Tuning a minibinder against transcription elongation factor GreA

The target, GreA: MDKVQLTQEGLEELKSELQQLKKEKLPQVIERVSAAREQGDLSENADYHAGKEEQSFIEARISEIEDILAHATVVKNTNTHSQVGIGSRVEVYIEGKVGKTFTYEIVGEFEADPEEGKVSAVSPLGKALLGKKKGDKVTVEAPAGKVVYVIKNIK

The starting binder, 89 residues long: GEELSEEERRRRRRPFRESDKEFVKELKELKKMPLEELEEKLEMMSREELEEYKEALLIVRDKVADYIGGKRFKRFVEFVLKKVEELLS

A model of the two together, with the target as the first chain:
Amino acid sequence: MDKVQLTQEGLEELKSELQQLKKEKLPQVIERVSAAREQGDLSENADYHAGKEEQSFIEARISEIEDILAHATVVKNTNTHSQVGIGSRVEVYIEGKVGKTFTYEIVGEFEADPEEGKVSAVSPLGKALLGKKKGDKVTVEAPAGKVVYVIKNIK
Amino acid sequence: GEELSEEERRRRRRPFRESDKEFVKELKELKKMPLEELEEKLEMMSREELEEYKEALLIVRDKVADYIGGKRFKRFVEFVLKKVEELLS
Repeated sequence: MDKVQLTQEGLEELKSELQQLKKEKLPQVIERVSAAREQGDLSENADYHAGKEEQSFIEARISEIEDILAHATVVKNTNTHSQVGIGSRVEVYIEGKVGKTFTYEIVGEFEADPEEGKVSAVSPLGKALLGKKKGDKVTVEAPAGKVVYVIKNIK
Repeated sequence: GEELSEEERRRRRRPFRESDKEFVKELKELKKMPLEELEEKLEMMSREELEEYKEALLIVRDKVADYIGGKRFKRFVEFVLKKVEELLS
């Protein structure tokens, strides 16, 4: 059984999305499909087929969110500023390239965001960073080969 | 300017295929990568691979990004598309 680690905020976002899908989007698309069905030959009815496809996307997302919620474990911010935890902002540099630094925020599984530097606690990099201290090294398999990061600072 | 291009309208009418579903799974995995690793992966792609990636991204953006992964996934798809377009320019 695979556990899904979420922050409280991530959990609430998924629950809100689920309610919007179930209470608003799914009933609306079902109504549109029903209305399209009443208008004639289904085999040539573009509105009917488009509606059925949209319904399928919505139902798949609902199922996915329900599965996530069924396996979710809510994790708290565990940042202690001396040790990497959920909620830490971690500054690192590549071993041997001290002038090239990166900053990551450790977040829950579905909160990852490369553009904003948010790294999931369950990703390879996130797992390697959790529990580490300033000066520690972590090795990550990147597309061009192994990269060794050194932790410069934890906020 | 026009609201939707003819290409965008064509993509919206195209049925969503199994290969598109597999690509969405790949995008979800890419979203887990640190930015630097993601950029390195894209930069290692050939021009042909980037062109194929661009077309697949446009299909996902136009057909399903509103229903998959909420606003974060849509922003990610648009971000990757922008990066791919920059590499092709």

The site on GreA has three main parts. A helical face presents Glu53, Glu54, Phe57 and Ile58. An acidic loop runs from Glu109 to Glu116, with Ala112 and Pro114 among its charges. A largely nonpolar patch includes Phe102, Tyr104, Leu125 and Pro143.

Each mutant is built on the best design so far, called the template, and substitutions always refer to the binder. All structures and outcomes here come from computation, not from experiment.

Mutant 1. Predicted affinity is down for F16R, K28L and R75K. Arg16 loses the phenylalanine's contacts with target Phe57 and Glu53, and binder Lys63 loses its salt bridge to that glutamate. Leu28 gives up only a faint contact, while Lys75 keeps the bridges to target Asp113 and Glu116. The damage therefore seems to lie on the helical face.

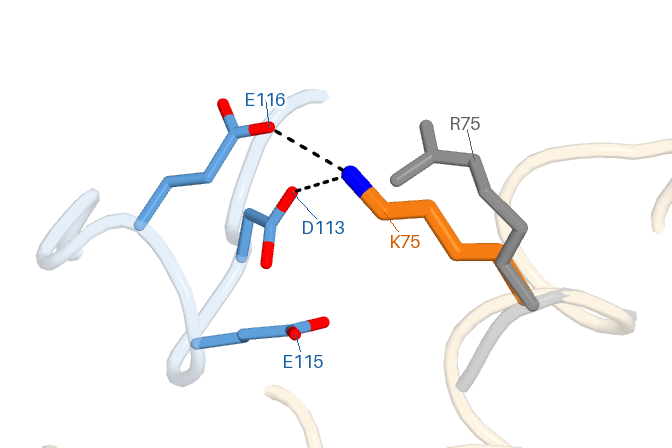
R75K by target Asp113, Glu115 and Glu116, with the old binder overlaid on the new pose, the old side chain gray, the new orange and target residues blue. Throughout, dashed lines are the polar contacts of just the one model drawn; the discussion ignores those that don't recur across predictions.

Mutant 2. Against GreA, the G70Q, R72Q and F76S mutant is predicted to perform far worse than the template. No reliable pose emerges. In the template, Gly70 grazes target Glu17 and Arg61, Arg72 pairs with target Glu13, and Phe76 rests on target Pro114. Losing that aromatic packing is one plausible cause.

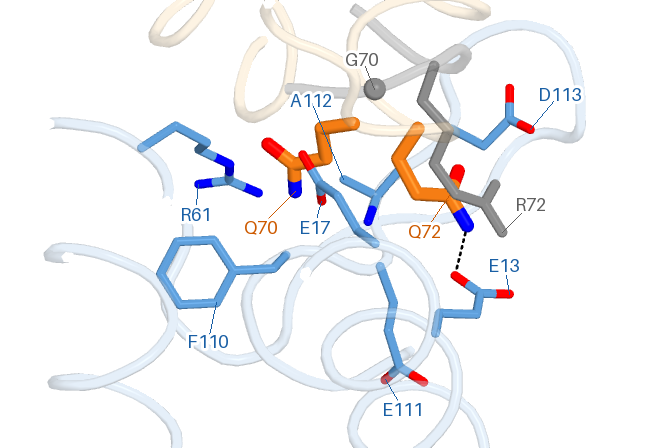
R72Q and G70Q near target Glu13, Glu17, Arg61 and Glu111.

Mutant 3. If K31M, E40A and M44S are introduced, predicted binding hardly changes. Met31 lacks the lysine's hydrogen bond to the backbone of target Ala112, and binder positions 37, 40 and 44 let go of target residues 142 to 144. The contacts do not explain why this costs so little. The template stays.

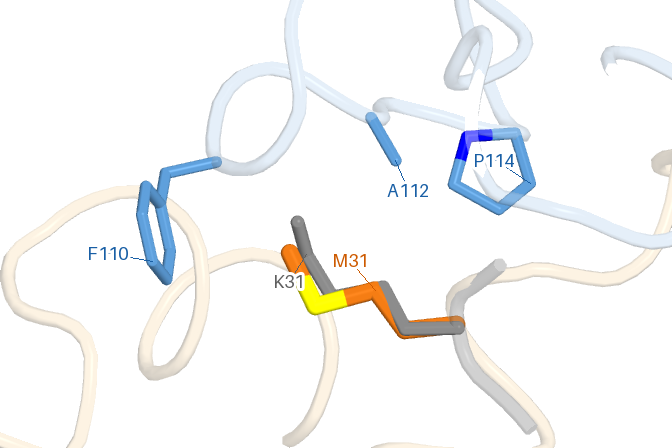
K31M beside target Phe110, Ala112 and Pro114.

Mutant 4. With S5T, K21Y and F79L installed, the design is expected to prove a far inferior binder. Binder Ser5 and Lys21 have no lasting contact to lose, and Phe79 lies against target Glu115. The mutant cannot be placed with confidence, leaving the cause unclear.

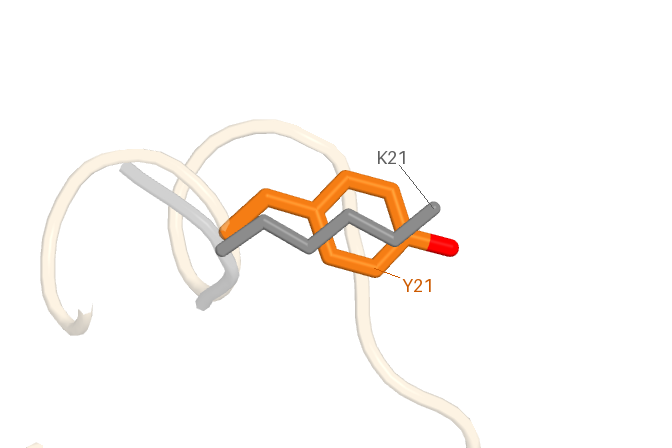
K21Y overlaid on the template's pose, with no target residue close enough to draw.

Mutant 5. K31Q, M33H and A56E versus the template: the predicted advantage goes to the mutant. Gln31 packs against target Ala112, where lysine made a hydrogen bond, and position 33 moves from target Pro143 to Pro124. Between them, binder Lys32 gains backbone hydrogen bonds with target Ser120 and Ser123. Position 56 stays out of contact, so better seating of residues 31 to 33 is the likely benefit. This becomes the template.

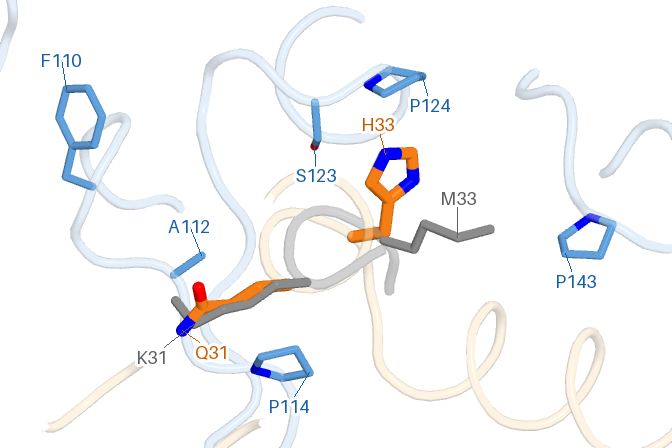
K31Q and M33H with target Ala112, Ser123, Pro124 and Pro143.

Mutant 6. The computed change in binding for D66E, G69A and R72Q is a large decrease, with no dependable pose. The template's Asp66 and Gly69 only skim GreA, while its Arg72 engages target Glu13 and Glu111. R72Q has now appeared in two heavy losses, but both also replace a loop glycine, whose flexibility may matter.

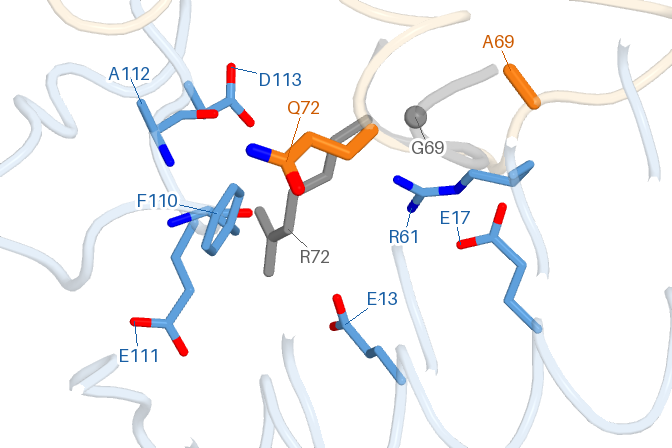
R72Q and G69A overlaid on the template's pose, near target Glu13, Glu17 and Arg61.

Mutant 7. Predicted affinity is up for K71P and K82R. Neither lysine holds on to GreA, whereas Pro71 meets target Glu17 and Arg82 forms a salt bridge with target Glu115. Arginine's longer reach and broad charged group plausibly suit the acidic loop, though either substitution could be responsible. Both enter the template.

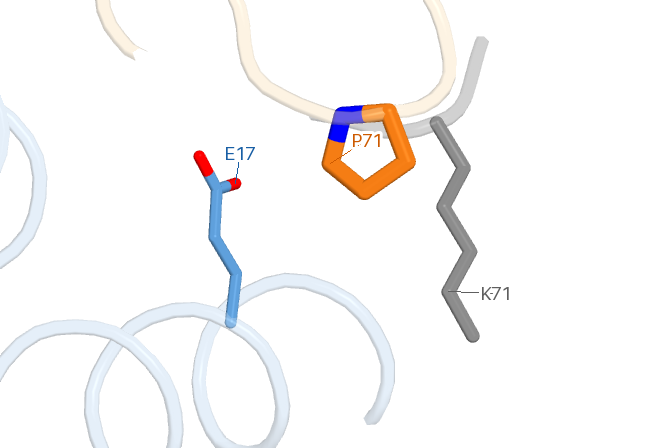
K71P beside target Glu17.

Mutant 8. The Q31V and P34R mutant performs far worse than the template in the prediction, and finds no convincing pose. Binder Gln31 hydrogen-bonds to the backbone of target Ala112 in the current template, which a valine side chain cannot do. Binder Pro34 nestles against target Tyr104, Val119 and Leu125, probably a poor home for a long, charged arginine.

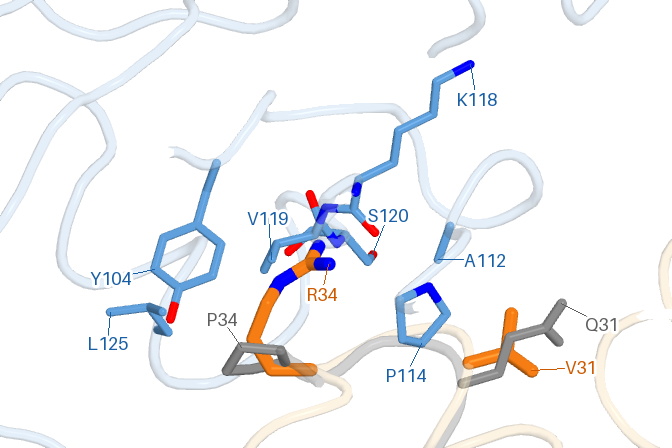
P34R and Q31V overlaid on the template's pose, with target Tyr104, Ala112, Val119 and Leu125.

Mutant 9. If P71K, R72L and F79L are introduced, the predicted verdict is improved binding. Lys71 gives up the contact with target Glu17. Leu72 loses the bridge to target Glu13, but lies against Glu111 and Asp113 and removes a positive charge near target Lys118, perhaps easing repulsion. Leu79 still touches target Glu115, which gains a bridge from binder Arg75, so F79L, also present in mutant 4, is tolerable here. All three carry forward.

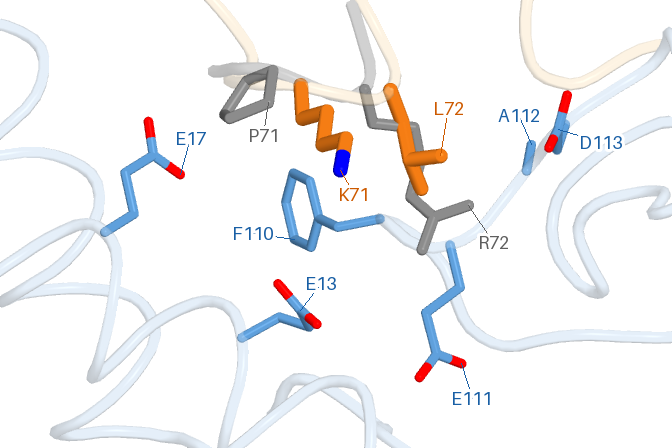
R72L and P71K with target Glu13, Glu17, Glu111 and Asp113.

Mutant 10. With Q31K, H33K and K41F in place, a much poorer binder is expected. The three positions lose their respective target partners, Ala112, Pro124 and Pro143. The pose shifts, and binder Tyr67 loses its hydrogen bond to target Glu54. Lys31 reaches target Ala112 in the starting design, so the trouble may be the combination, which puts three lysines in a row.

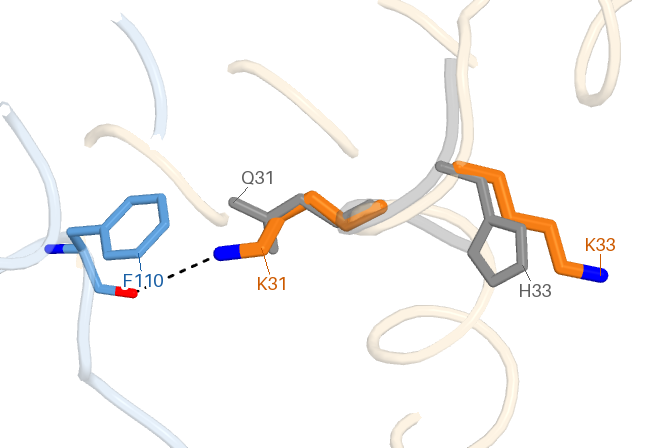
Q31K and H33K with target Phe110, the old binder overlaid on the new pose.

Mutant 11. Modelled affinity is sharply down for L35Q, D66E and L79V. Each position keeps its target neighbor: Pro114, Lys25 (faintly) and Glu115. Elsewhere, binder Glu40 and Met44 release target Pro143, which binder Leu30 and His33 now touch, and the hydrogen bond to target Ala144 disappears. This rearrangement may cost more than a new bond from binder Glu37 to target Tyr149 returns.

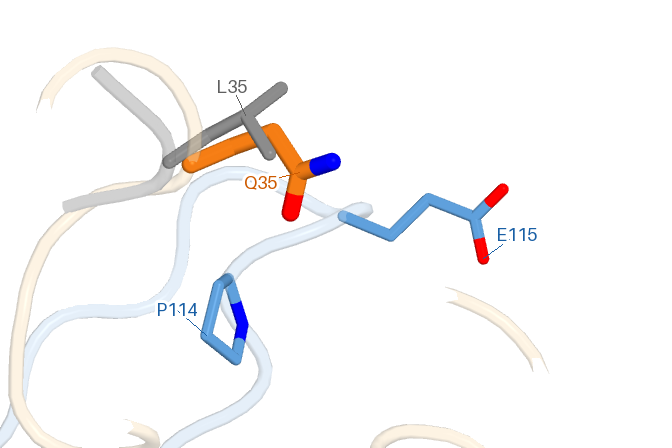
L35Q beside target Pro114 and Glu115.

Mutant 12. Against GreA, the Q31N, G69D and F76W mutant is predicted to fall far short of the template. Asn31, one carbon shorter than glutamine, loses the bond to target Ala112, and Asp69 brings a negative charge close to target Glu64. Both could hurt. Trp76 stays on target Pro114, but binder residues 32, 34 and 37 each lose some packing.

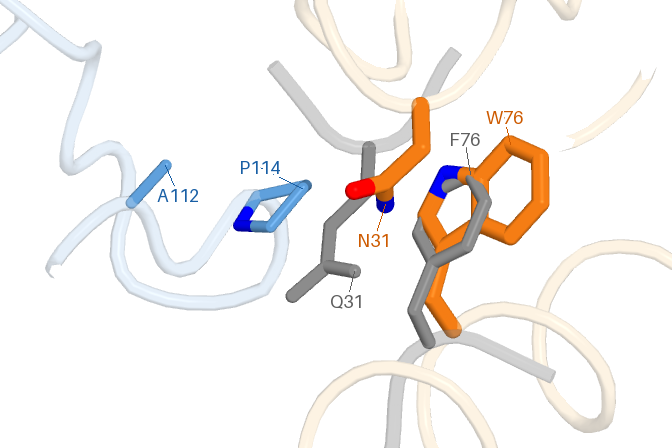
Q31N and F76W with target Ala112 and Pro114.

Mutant 13. Introduce R12W, E36K and R75F, and predicted binding is severely impaired. Where arginine only brushed the surface, Trp12 covers target Asp47, Ala50 and Gly51 and hydrogen-bonds to Glu54. However, Lys36 loses the bond to target Tyr104, Phe75 forfeits the salt bridges to the acidic loop, and binder Gln31 and Lys32 lose their hydrogen bonds. The new patch apparently cannot compensate.

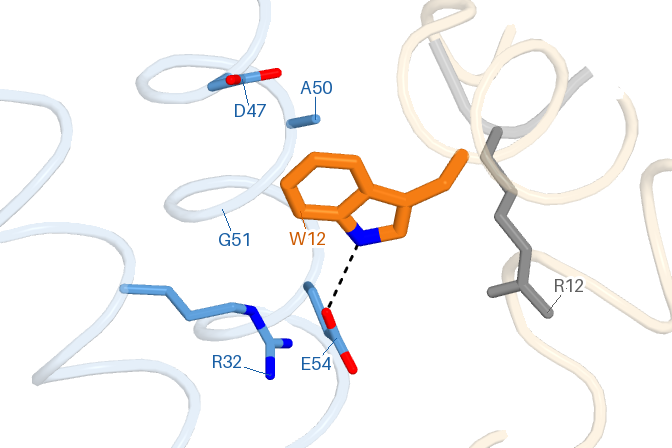
R12W among target Arg32, Asp47, Ala50, Gly51 and Glu54.

Mutant 14. With K32G, Y67I and L79M installed, the design is expected to be a roughly equivalent binder. Gly32 sheds the lysine's packing but keeps the backbone bond with target Ser120, which needs no side chain. Ile67 trades a hydrogen bond to target Glu54 for nonpolar contact with Phe57, and Met79 remains on target Glu115. Gains and losses seem to cancel, and the template is unchanged.

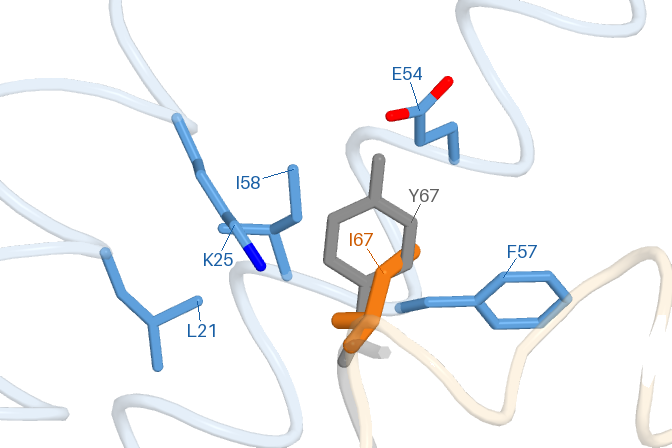
Y67I against target Glu54, Phe57 and Ile58.

Mutant 15. P34F, K41V and R82N versus the template: a large predicted advantage to the template. Without a trustworthy pose, the old contacts are the only guide. Phe34 may be too bulky for the proline's place by target Tyr104, Val41 may fall short of target Pro143, and neutral Asn82 cannot form a salt bridge with target Glu115.

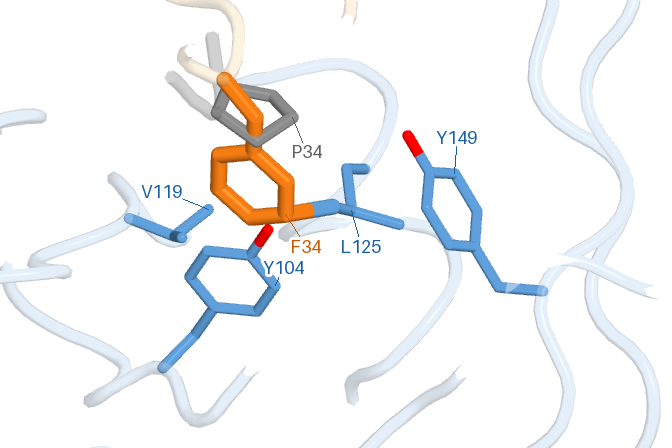
P34F with target Tyr104, Val119, Leu125 and Tyr149.

Mutant 16. For P34F, G69W and L72H, computed binding drops steeply, again without a reliable pose. Tryptophan replaces a loop glycine near target Arg61, and histidine replaces the leucine lying on target Glu111 and Asp113. Every mutant replacing binder Pro34 has fared badly, which suggests that its compact ring matters, although it is never changed alone.

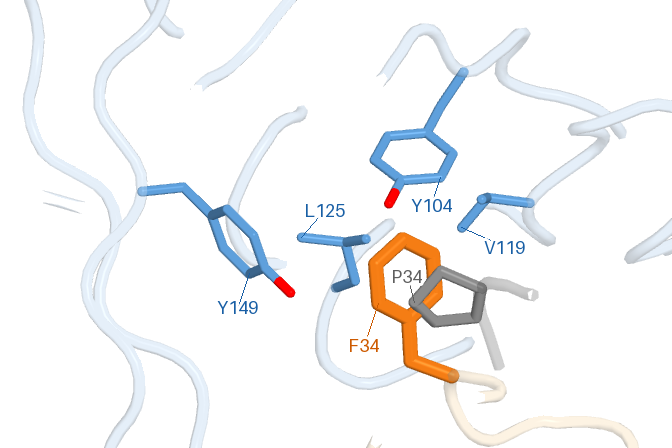
P34F beside target Tyr104, Val119 and Leu125.

Mutant 17. Predicted affinity is down for L35K and L79M. Lys35 still touches target Pro114, Met79 adds that proline to its contact with target Glu115, and binder Asp66 gains a backbone hydrogen bond to target Lys25. Yet binder Glu40 loses its bond to target Ala144, as in mutant 11, which also makes position 35 polar. Since mutant 14 tolerates L79M, L35K is the likelier cause.

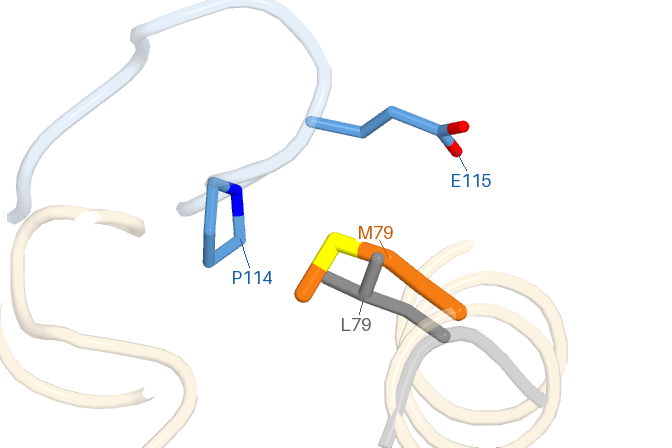
L79M beside target Pro114 and Glu115.

Mutant 18. The R13L, Q31E and E36L mutant is predicted to perform far worse than the template, and its pose is uncertain. Leu13 replaces an arginine resting on target Ala46, Glu31 would place a negative charge by the acidic loop, and the Leu36 side chain cannot hydrogen-bond to target Tyr104. Any of these might contribute.

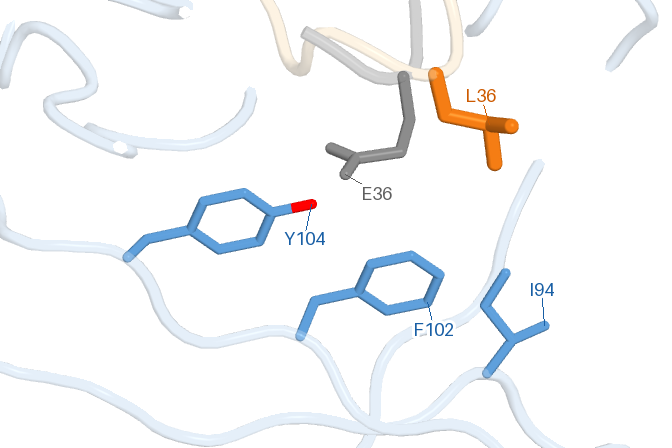
E36L overlaid on the template's pose, with target Ile94, Phe102 and Tyr104.

The best design overall is mutant 9, with a confidently modelled interface and far better predicted binding than the start. It carries K31Q, M33H, A56E, R72L, F79L and K82R, with position 71 back at lysine.

Its sequence: GEELSEEERRRRRRPFRESDKEFVKELKELQKHPLEELEEKLEMMSREELEEYKEELLIVRDKVADYIGGKLFKRFVELVLRKVEELLS

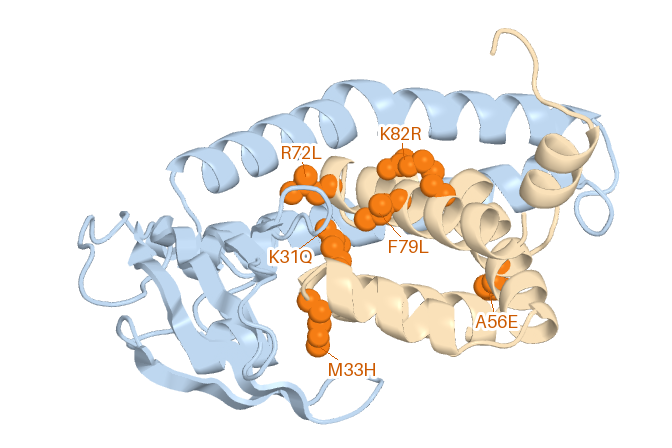
The final complex, with GreA pale blue, the binder pale orange and side chains that differ from the start as orange spheres.

So what does GreA want from a binder? The predictions favor a closely seated stretch from binder position 31 to 36. That means glutamine at 31 reaching the backbone of target Ala112, a backbone bond from 32 to target Ser120, and histidine at 33 on target Pro124. It continues with compact proline at 34 in the nonpolar patch, leucine at 35 on target Pro114, and glutamate at 36 bonding to target Tyr104.

Along the acidic loop, they favor binder arginines at 75 and 82 for salt bridges, with nonpolar side chains at 72, 76 and 79. On the helical face, they favor keeping binder Phe16 and Lys63, while position 67 appears to accept tyrosine or isoleucine. Binder Glu40 and Met44 add contacts but can shrink in at least one setting.

Substitutions always come in groups here, so the warnings are inferences too. The predictions argue against bulk at binder position 34, polar residues at 35, replacing the loop glycines at 69 and 70, and giving up established polar contacts at 36 and 75 to gain packing elsewhere.